User: A loop tryptophan sits among the aromatic residues of this site on a peptidase C1A papain C-terminal domain-containing protein from Euteleostomi. How does my nanobody meet it?

Target: VAITFCLPNGTCHYNPATRAATCSKFVELPYADEAALKDAVANIGPVSVAIDAKQPSFFLYRSGVYDDPRCTGDTNHAVLAIGYGTLDGKDFWLVKNSWGEYFGDKGYIRMSRNKGNHCGIASYGSYPQI

Starting nanobody: EVQLVESGGGLVQPGGSLRLSCAASGVTYRIPASGWFRQAPGKGREFVATHYDIDGDGRTNYADSVKGRFTISRDNAGNSVYLQMNSLRAEDTAVYYCLFIEWDDELNMYEEAYWGQGTQVTVSS

Predicted structure:
Amino acid sequence: VAITFCLPNGTCHYNPATRAATCSKFVELPYADEAALKDAVANIGPVSVAIDAKQPSFFLYRSGVYDDPRCTGDTNHAVLAIGYGTLDGKDFWLVKNSWGEYFGDKGYIRMSRNKGNHCGIASYGSYPQI
Amino acid sequence: EVQLVESGGGLVQPGGSLRLSCAASGVTYRIPASGWFRQAPGKGREFVATHYDIDGDGRTNYADSVKGRFTISRDNAGNSVYLQMNSLRAEDTAVYYCLFIEWDDELNMYEEAYWGQGTQVTVSS
């Protein structure tokens, strides 16, 4: 199933060739609404999100909650928000990256949550509607 | 399909040097982001160095443990990345893996990431 994703300027892409076998509708979450994203992750499941992954610190992540004040709302990487929680008093999104299990924490990165839509994570969330 | 082949590993004495190479084939998109990771026996894979060239001015970043000793570089076509390793220490012994990440200039988005098969570096007196 093709996933709709949107560029930082709001332009969205939809590849009909990857949908030839089936067609699903997608729900787009409200822009930059971390509460809506939390509700979707809790009640629906994994949510496709876009983030700013161009900061060098993103590649250095090993553990803890990722929080880089240079991170912007200019998203450039599509990932999955699969959970959320709190670690040492810091709220986070559990994010599955698409760069294999050797990146980050076994393929995951915990990204700051409820800190001003850090890295644009809540800007362009979507999930398939069954 | 994109395939990555690392080379240049081997056995070297402490204080010595090696130059690793990683060559990509089958590339569809531009590869402006690349890097090196390593995995020592019994440990997880760890970051070593990255080279970014999305905007054309090349940016590098290094793990603290290798700063000043290792230098990452690329050819202009972006299909090969190198790691010059100087002043090698026993703790640098590991399998070194390269990572390439494709970039779609039309969408301004990362695409697929690819890992090499690894090359052994052994630093032993």

Reply: Every structure and binding outcome here is predicted by computation, not measured. Numbering runs sequentially along each chain, with no antibody scheme. That tryptophan, target Trp99, meets the binder's Ile101, Tyr110 and Ala113 in CDR3, while CDR2 covers target Lys54, Pro56 and Phe59. Each mutant is compared with the template, the best design so far.

User: What does Met109Thr do in CDR3?

Reply: It is expected to hurt. Methionine lies against target Asn76, His77 and Ala78, whereas threonine keeps only Asn76, probably because it is too short.

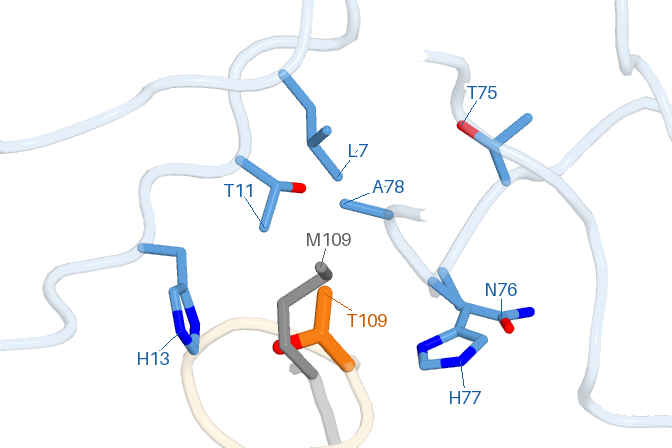
Met109Thr, with the old side chain gray, the new one orange and target residues, including Asn76, His77 and Ala78, blue. These views use one predicted model apiece and draw its polar contacts as dashes; the description keeps to bonds found in a majority of the models.

User: And Glu106Asp/Tyr110Leu?

Reply: Little change is expected, so the template stays. CDR3 position 106 has no stable contact either way. Leu110 loses target Lys54 but keeps Ala53, His77, Trp99 and the backbone hydrogen bond with Asn76, suggesting that a ring is not essential here.

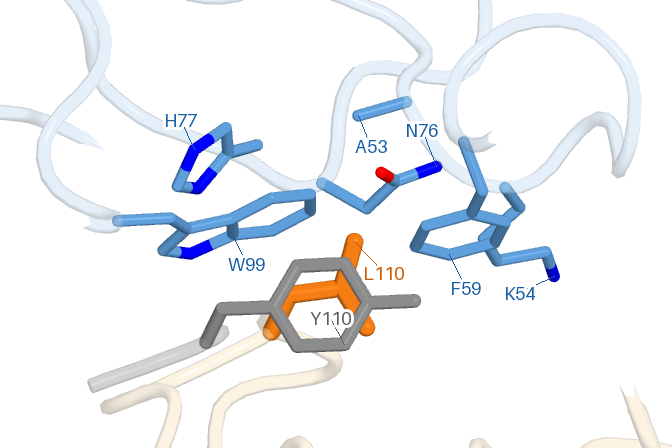
Tyr110Leu beside target Ala53, Lys54, His77 and Trp99.

User: What about Ile54Glu/Glu111Trp?

Reply: The pair is expected to hurt badly. In the template, CDR2's Ile54 rests on target Lys54, and CDR3's Glu111 grazes target Trp99. The mutant has no reliable placement, so neither substitution can be singled out.

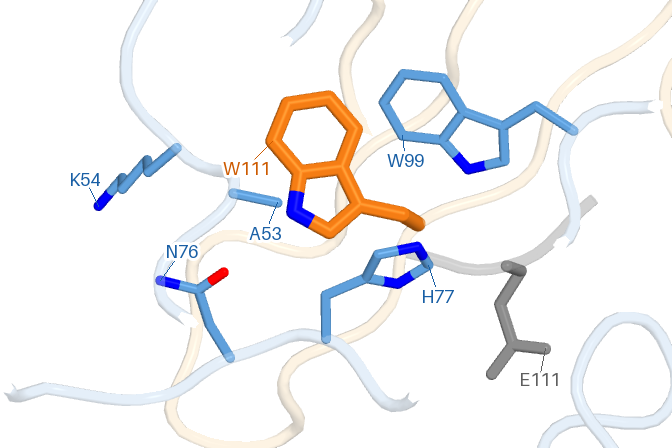
Glu111Trp with target Asn76, His77 and Trp99.

User: How does Asp55Tyr/Leu107Ser/Ala113Ile fare?

Reply: It should hurt greatly. Originally, Asp55 brushes target Lys54, Leu107 meets target Phe5 and Leu7, and Ala113 sits on target Trp99. Isoleucine might crowd that tryptophan, but the new arrangement is too uncertain to tell.

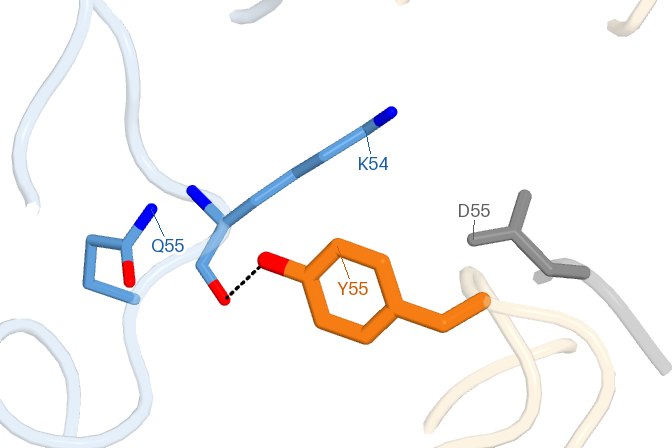
Asp55Tyr near target Lys54 and Gln55.

User: And Tyr52Gln/Trp103Leu/Tyr110Val?

Reply: Expect this to hurt severely. It removes the rings that meet target Pro56 and Phe59 (Tyr52), Asn76 (Trp103), and His77 and Trp99 (Tyr110). No dependable complex emerges, plausibly because so much packing surface disappears at once.

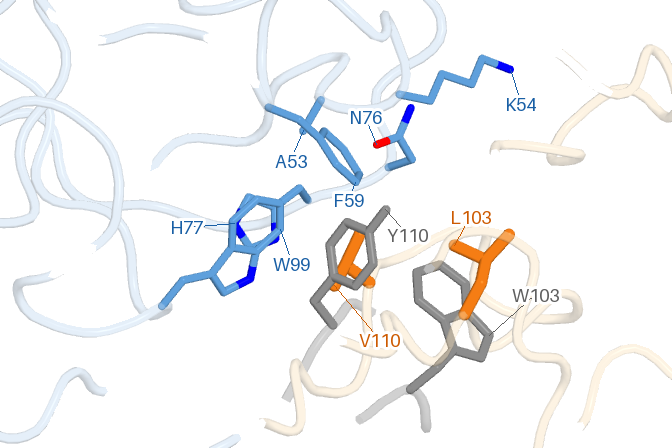
Tyr110Val and Trp103Leu with target Asn76, His77 and Trp99.

User: What about Asp53Asn alone?

Reply: It is expected to make no real difference and is not kept. Charged or neutral, this CDR2 residue makes no lasting contact with the target.

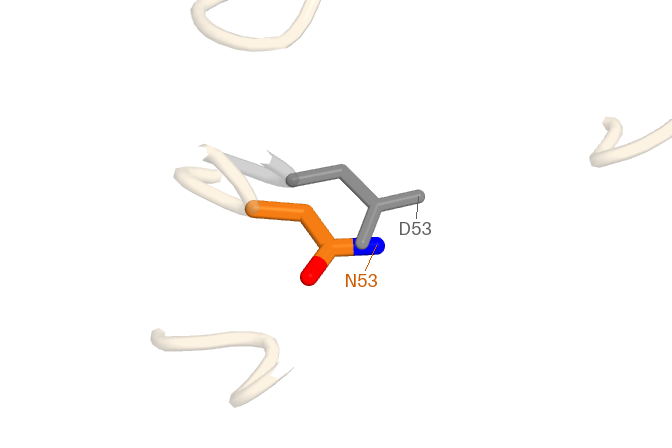
Asp53Asn, with no target residue close enough to draw.

User: What follows from Tyr110Thr/Ala113Gly?

Reply: These are expected to hurt. Thr110 hydrogen-bonds to target Asn76 and His77 but gives up Ala53, Lys54 and Trp99, and Gly113 also leaves that tryptophan. Elsewhere, binder Ile101 loses target Phe59, while binder Arg59 gains a hydrogen bond to the target's Lys54 backbone. The added polar contacts apparently cannot replace the lost packing.

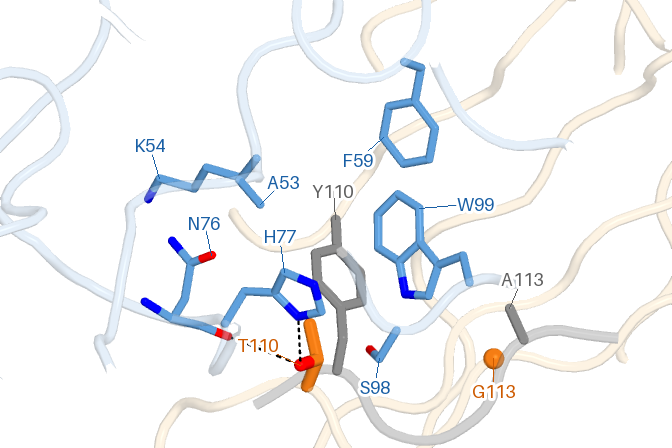
Tyr110Thr and Ala113Gly near target Asn76, His77 and Trp99.

User: And Ile101Pro/Leu107Asn?

Reply: This should hurt a great deal, and the mutant cannot be placed with confidence. Ile101 normally spans target Phe59 and Trp99, while Leu107 meets target Phe5 and Leu7. Proline may distort CDR3, though its effect is not isolated.

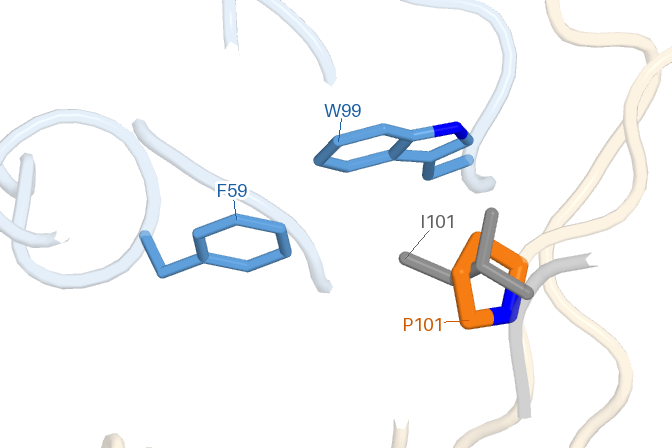
Ile101Pro laid onto the template's pose, beside target Phe59 and Trp99.

User: How about Arg59Gly/Leu107Arg?

Reply: Predicted binding stays about level, and the template stands. CDR2 loses a glancing touch on target Lys54, and position 107 leaves target Phe5 and Leu7, suggesting that these contacts are dispensable.

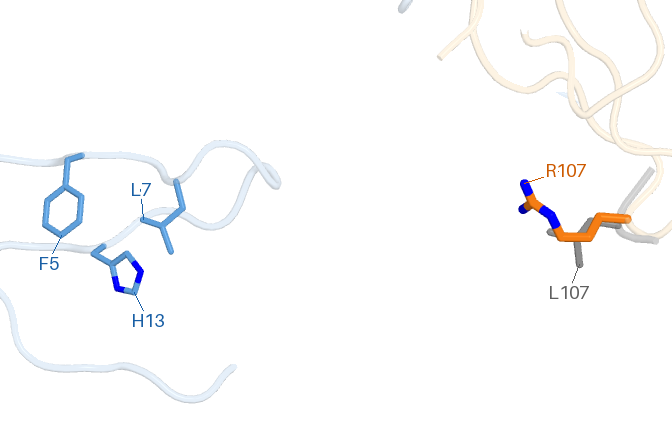
Leu107Arg with target Phe5, Leu7 and His13.

User: What does Tyr110Asp do?

Reply: On its own, it is expected to hurt sharply. Tyrosine fits among target Ala53, Lys54, His77 and Trp99, while aspartate yields no trustworthy complex. A short, charged side chain probably pays to shed water here without restoring the packing.

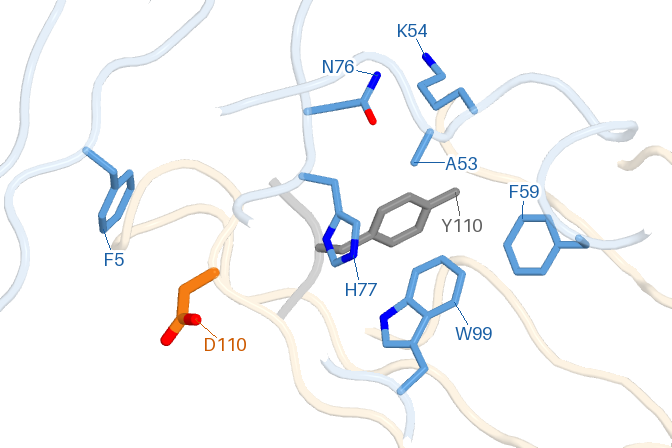
Tyr110Asp laid onto the template's pose, among target Ala53, Lys54, His77 and Trp99.

User: And Ile54Leu/Tyr110Trp?

Reply: This pair is expected to help, and the mutant becomes the template. Leu54 still rests on target Lys54. Trp110 trades target Lys54 for Phe59, keeps tyrosine's other contacts and adds a hydrogen bond to the target's Ala53 backbone. The larger ring may fill the site better, although Leu54 could contribute. The gain comes despite binder Arg59 approaching the similarly charged target Arg70.

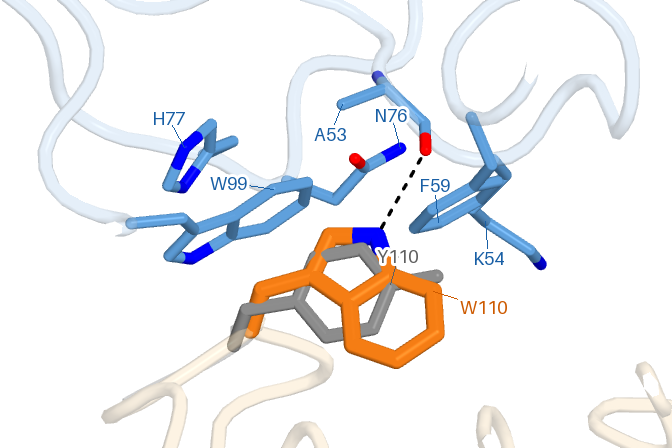
Tyr110Trp among target Ala53, Phe59, His77 and Trp99.

User: What about Asp53Asn/Asp57Thr/Glu111Arg?

Reply: Together they should help, and all three carry forward. The contacts do not explain why: CDR2 positions 53 and 57 stay off the target, and position 111 has a backbone hydrogen bond to target Trp99 before and after. Each substitution removes a negative charge, so electrostatics may matter.

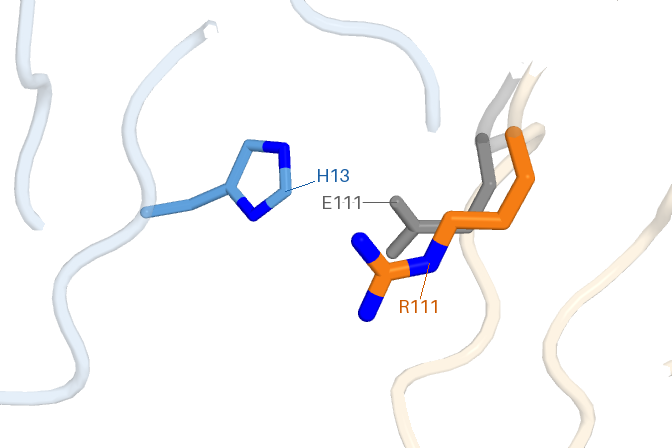
Glu111Arg near target His13.

User: How does Leu54Phe/Asn108Tyr/Arg111Ser compare?

Reply: It is expected to hurt. Phe54 keeps the contact with target Lys54. Tyr108 hydrogen-bonds to that lysine and leans on target Asn76, which asparagine only skims. Ser111, however, loses the backbone bond to target Trp99, which may outweigh those additions.

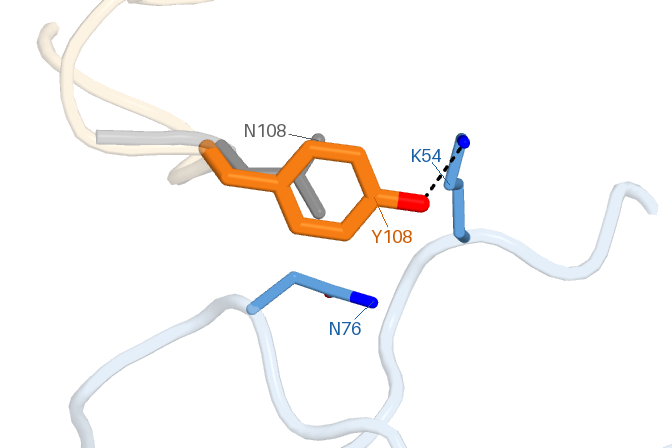
Asn108Tyr beside target Lys54 and Asn76.

User: And Thr50Ala/Tyr52Asp/Leu54Tyr, all in CDR2?

Reply: These should hurt heavily, leaving no convincing placement. In the template, Thr50 grazes target Leu60, Tyr52 covers target Pro56 and Phe59, and Leu54 meets target Lys54. Putting aspartate against the nonpolar proline and phenylalanine is one plausible cause.

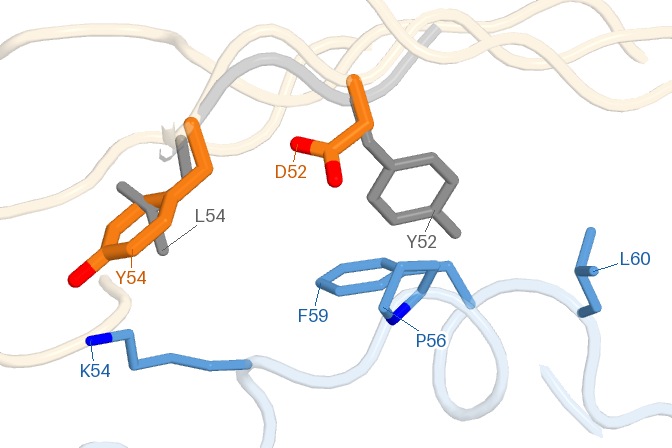
Tyr52Asp and Leu54Tyr laid onto the template's pose, near target Lys54, Pro56 and Phe59.

User: What of Thr50Gly/Ile101Val/Trp110Ile?

Reply: The combination is expected to hurt greatly, and its geometry is uncertain. Thr50 has little contact to lose, but Ile101 and Trp110 both press on target Phe59 and Trp99. Shrinking them together may leave those rings poorly covered.

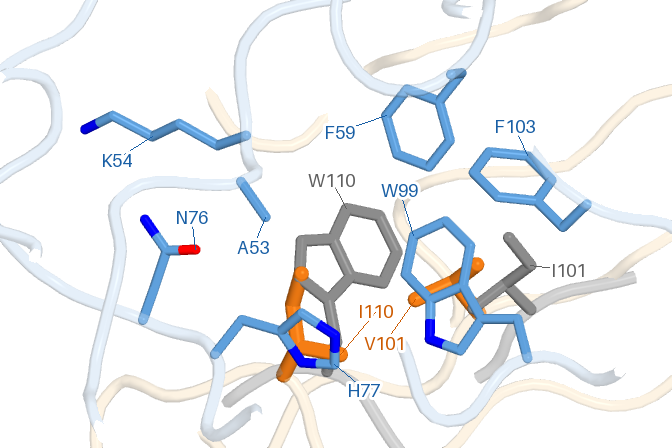
Trp110Ile and Ile101Val with target Phe59, Trp99 and Phe103.

User: And Pro32Ala/Trp110Tyr/Arg111Glu?

Reply: Expect it to hurt badly. CDR1 position 32 stays off the target, and Tyr110 retains tryptophan's contacts while adding target Lys54. Glu111 loses the backbone bond to target Trp99. That loss and the charge reversal may contribute, but contacts alone hardly explain so large a drop.

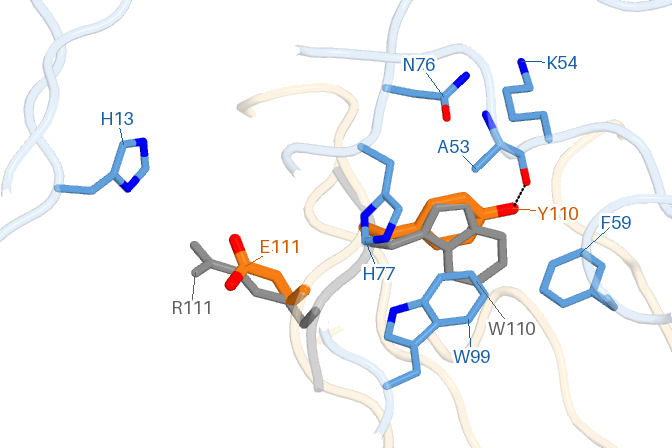
Trp110Tyr and Arg111Glu with target His13, Phe59, His77 and Trp99.

User: What does Ala33Val do in CDR1?

Reply: It is expected to help and joins the template. Both side chains touch target Phe59, but valine's extra methyl groups probably make a snugger fit. Binder Tyr52 also gains packing against target Lys54.

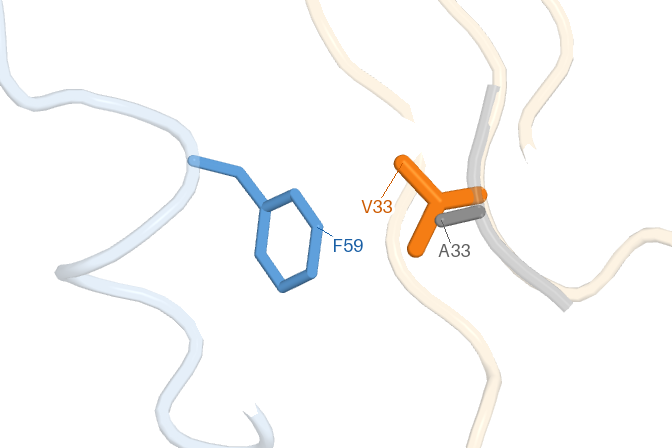
Ala33Val beside target Phe59.

User: And Tyr52Ala?

Reply: This is expected to hurt severely. Tyrosine lies against target Lys54, Pro56 and Phe59 and hydrogen-bonds to that lysine's backbone. Alanine does none of this, and a new contact between binder Trp110 and the lysine apparently cannot compensate.

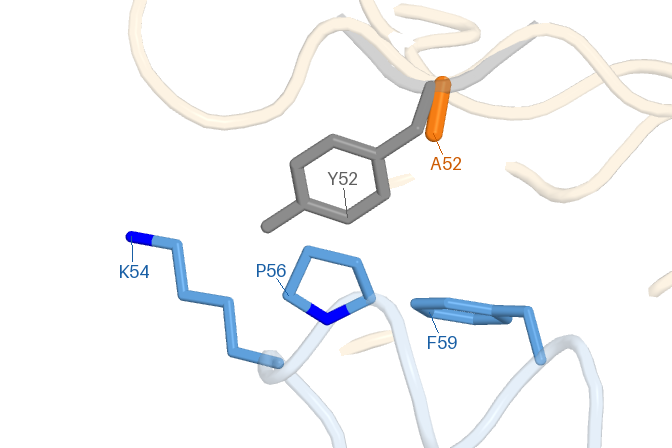
Tyr52Ala near target Lys54, Pro56 and Phe59.

User: Which design comes out best?

Reply: The one carrying Ala33Val/Asp53Asn/Ile54Leu/Asp57Thr/Tyr110Trp/Glu111Arg. It is predicted to bind far better than the start, with a confidently modelled interface.

Its sequence: EVQLVESGGGLVQPGGSLRLSCAASGVTYRIPVSGWFRQAPGKGREFVATHYNLDGTGRTNYADSVKGRFTISRDNAGNSVYLQMNSLRAEDTAVYYCLFIEWDDELNMWREAYWGQGTQVTVSS

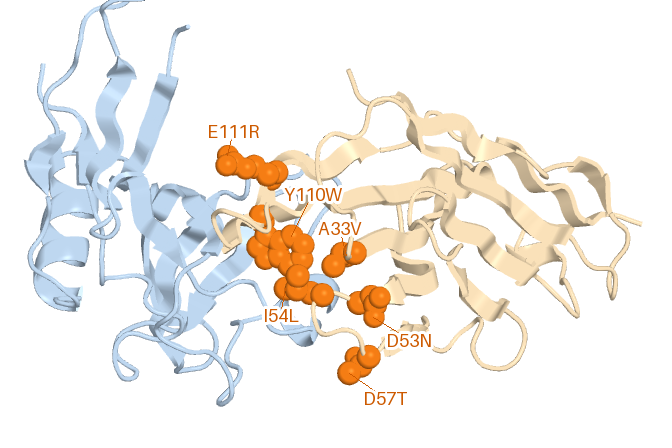
The final complex, with the target pale blue, the binder pale orange and side chains that differ from the start as orange spheres.

User: So what does this target want from a binder?

Reply: The predictions favor close nonpolar packing around target Phe59 and Trp99, supported by hydrogen bonds to the target's backbone. The clearest binder anchors are tyrosine at 52 and a large hydrophobic residue at 110, where the best design has tryptophan. Valine is favored over alanine at 33, and methionine over threonine at 109. Ile101, Ala113, Arg111 and a less acidic CDR2 also look useful, though that evidence comes from combined substitutions. Position 107 appears tolerant.

The things to avoid are removing the ring at 52, putting aspartate at 110 and trimming several packing residues at once. Beta-branched residues at 110 also look unfavorable, though each appears only alongside other substitutions.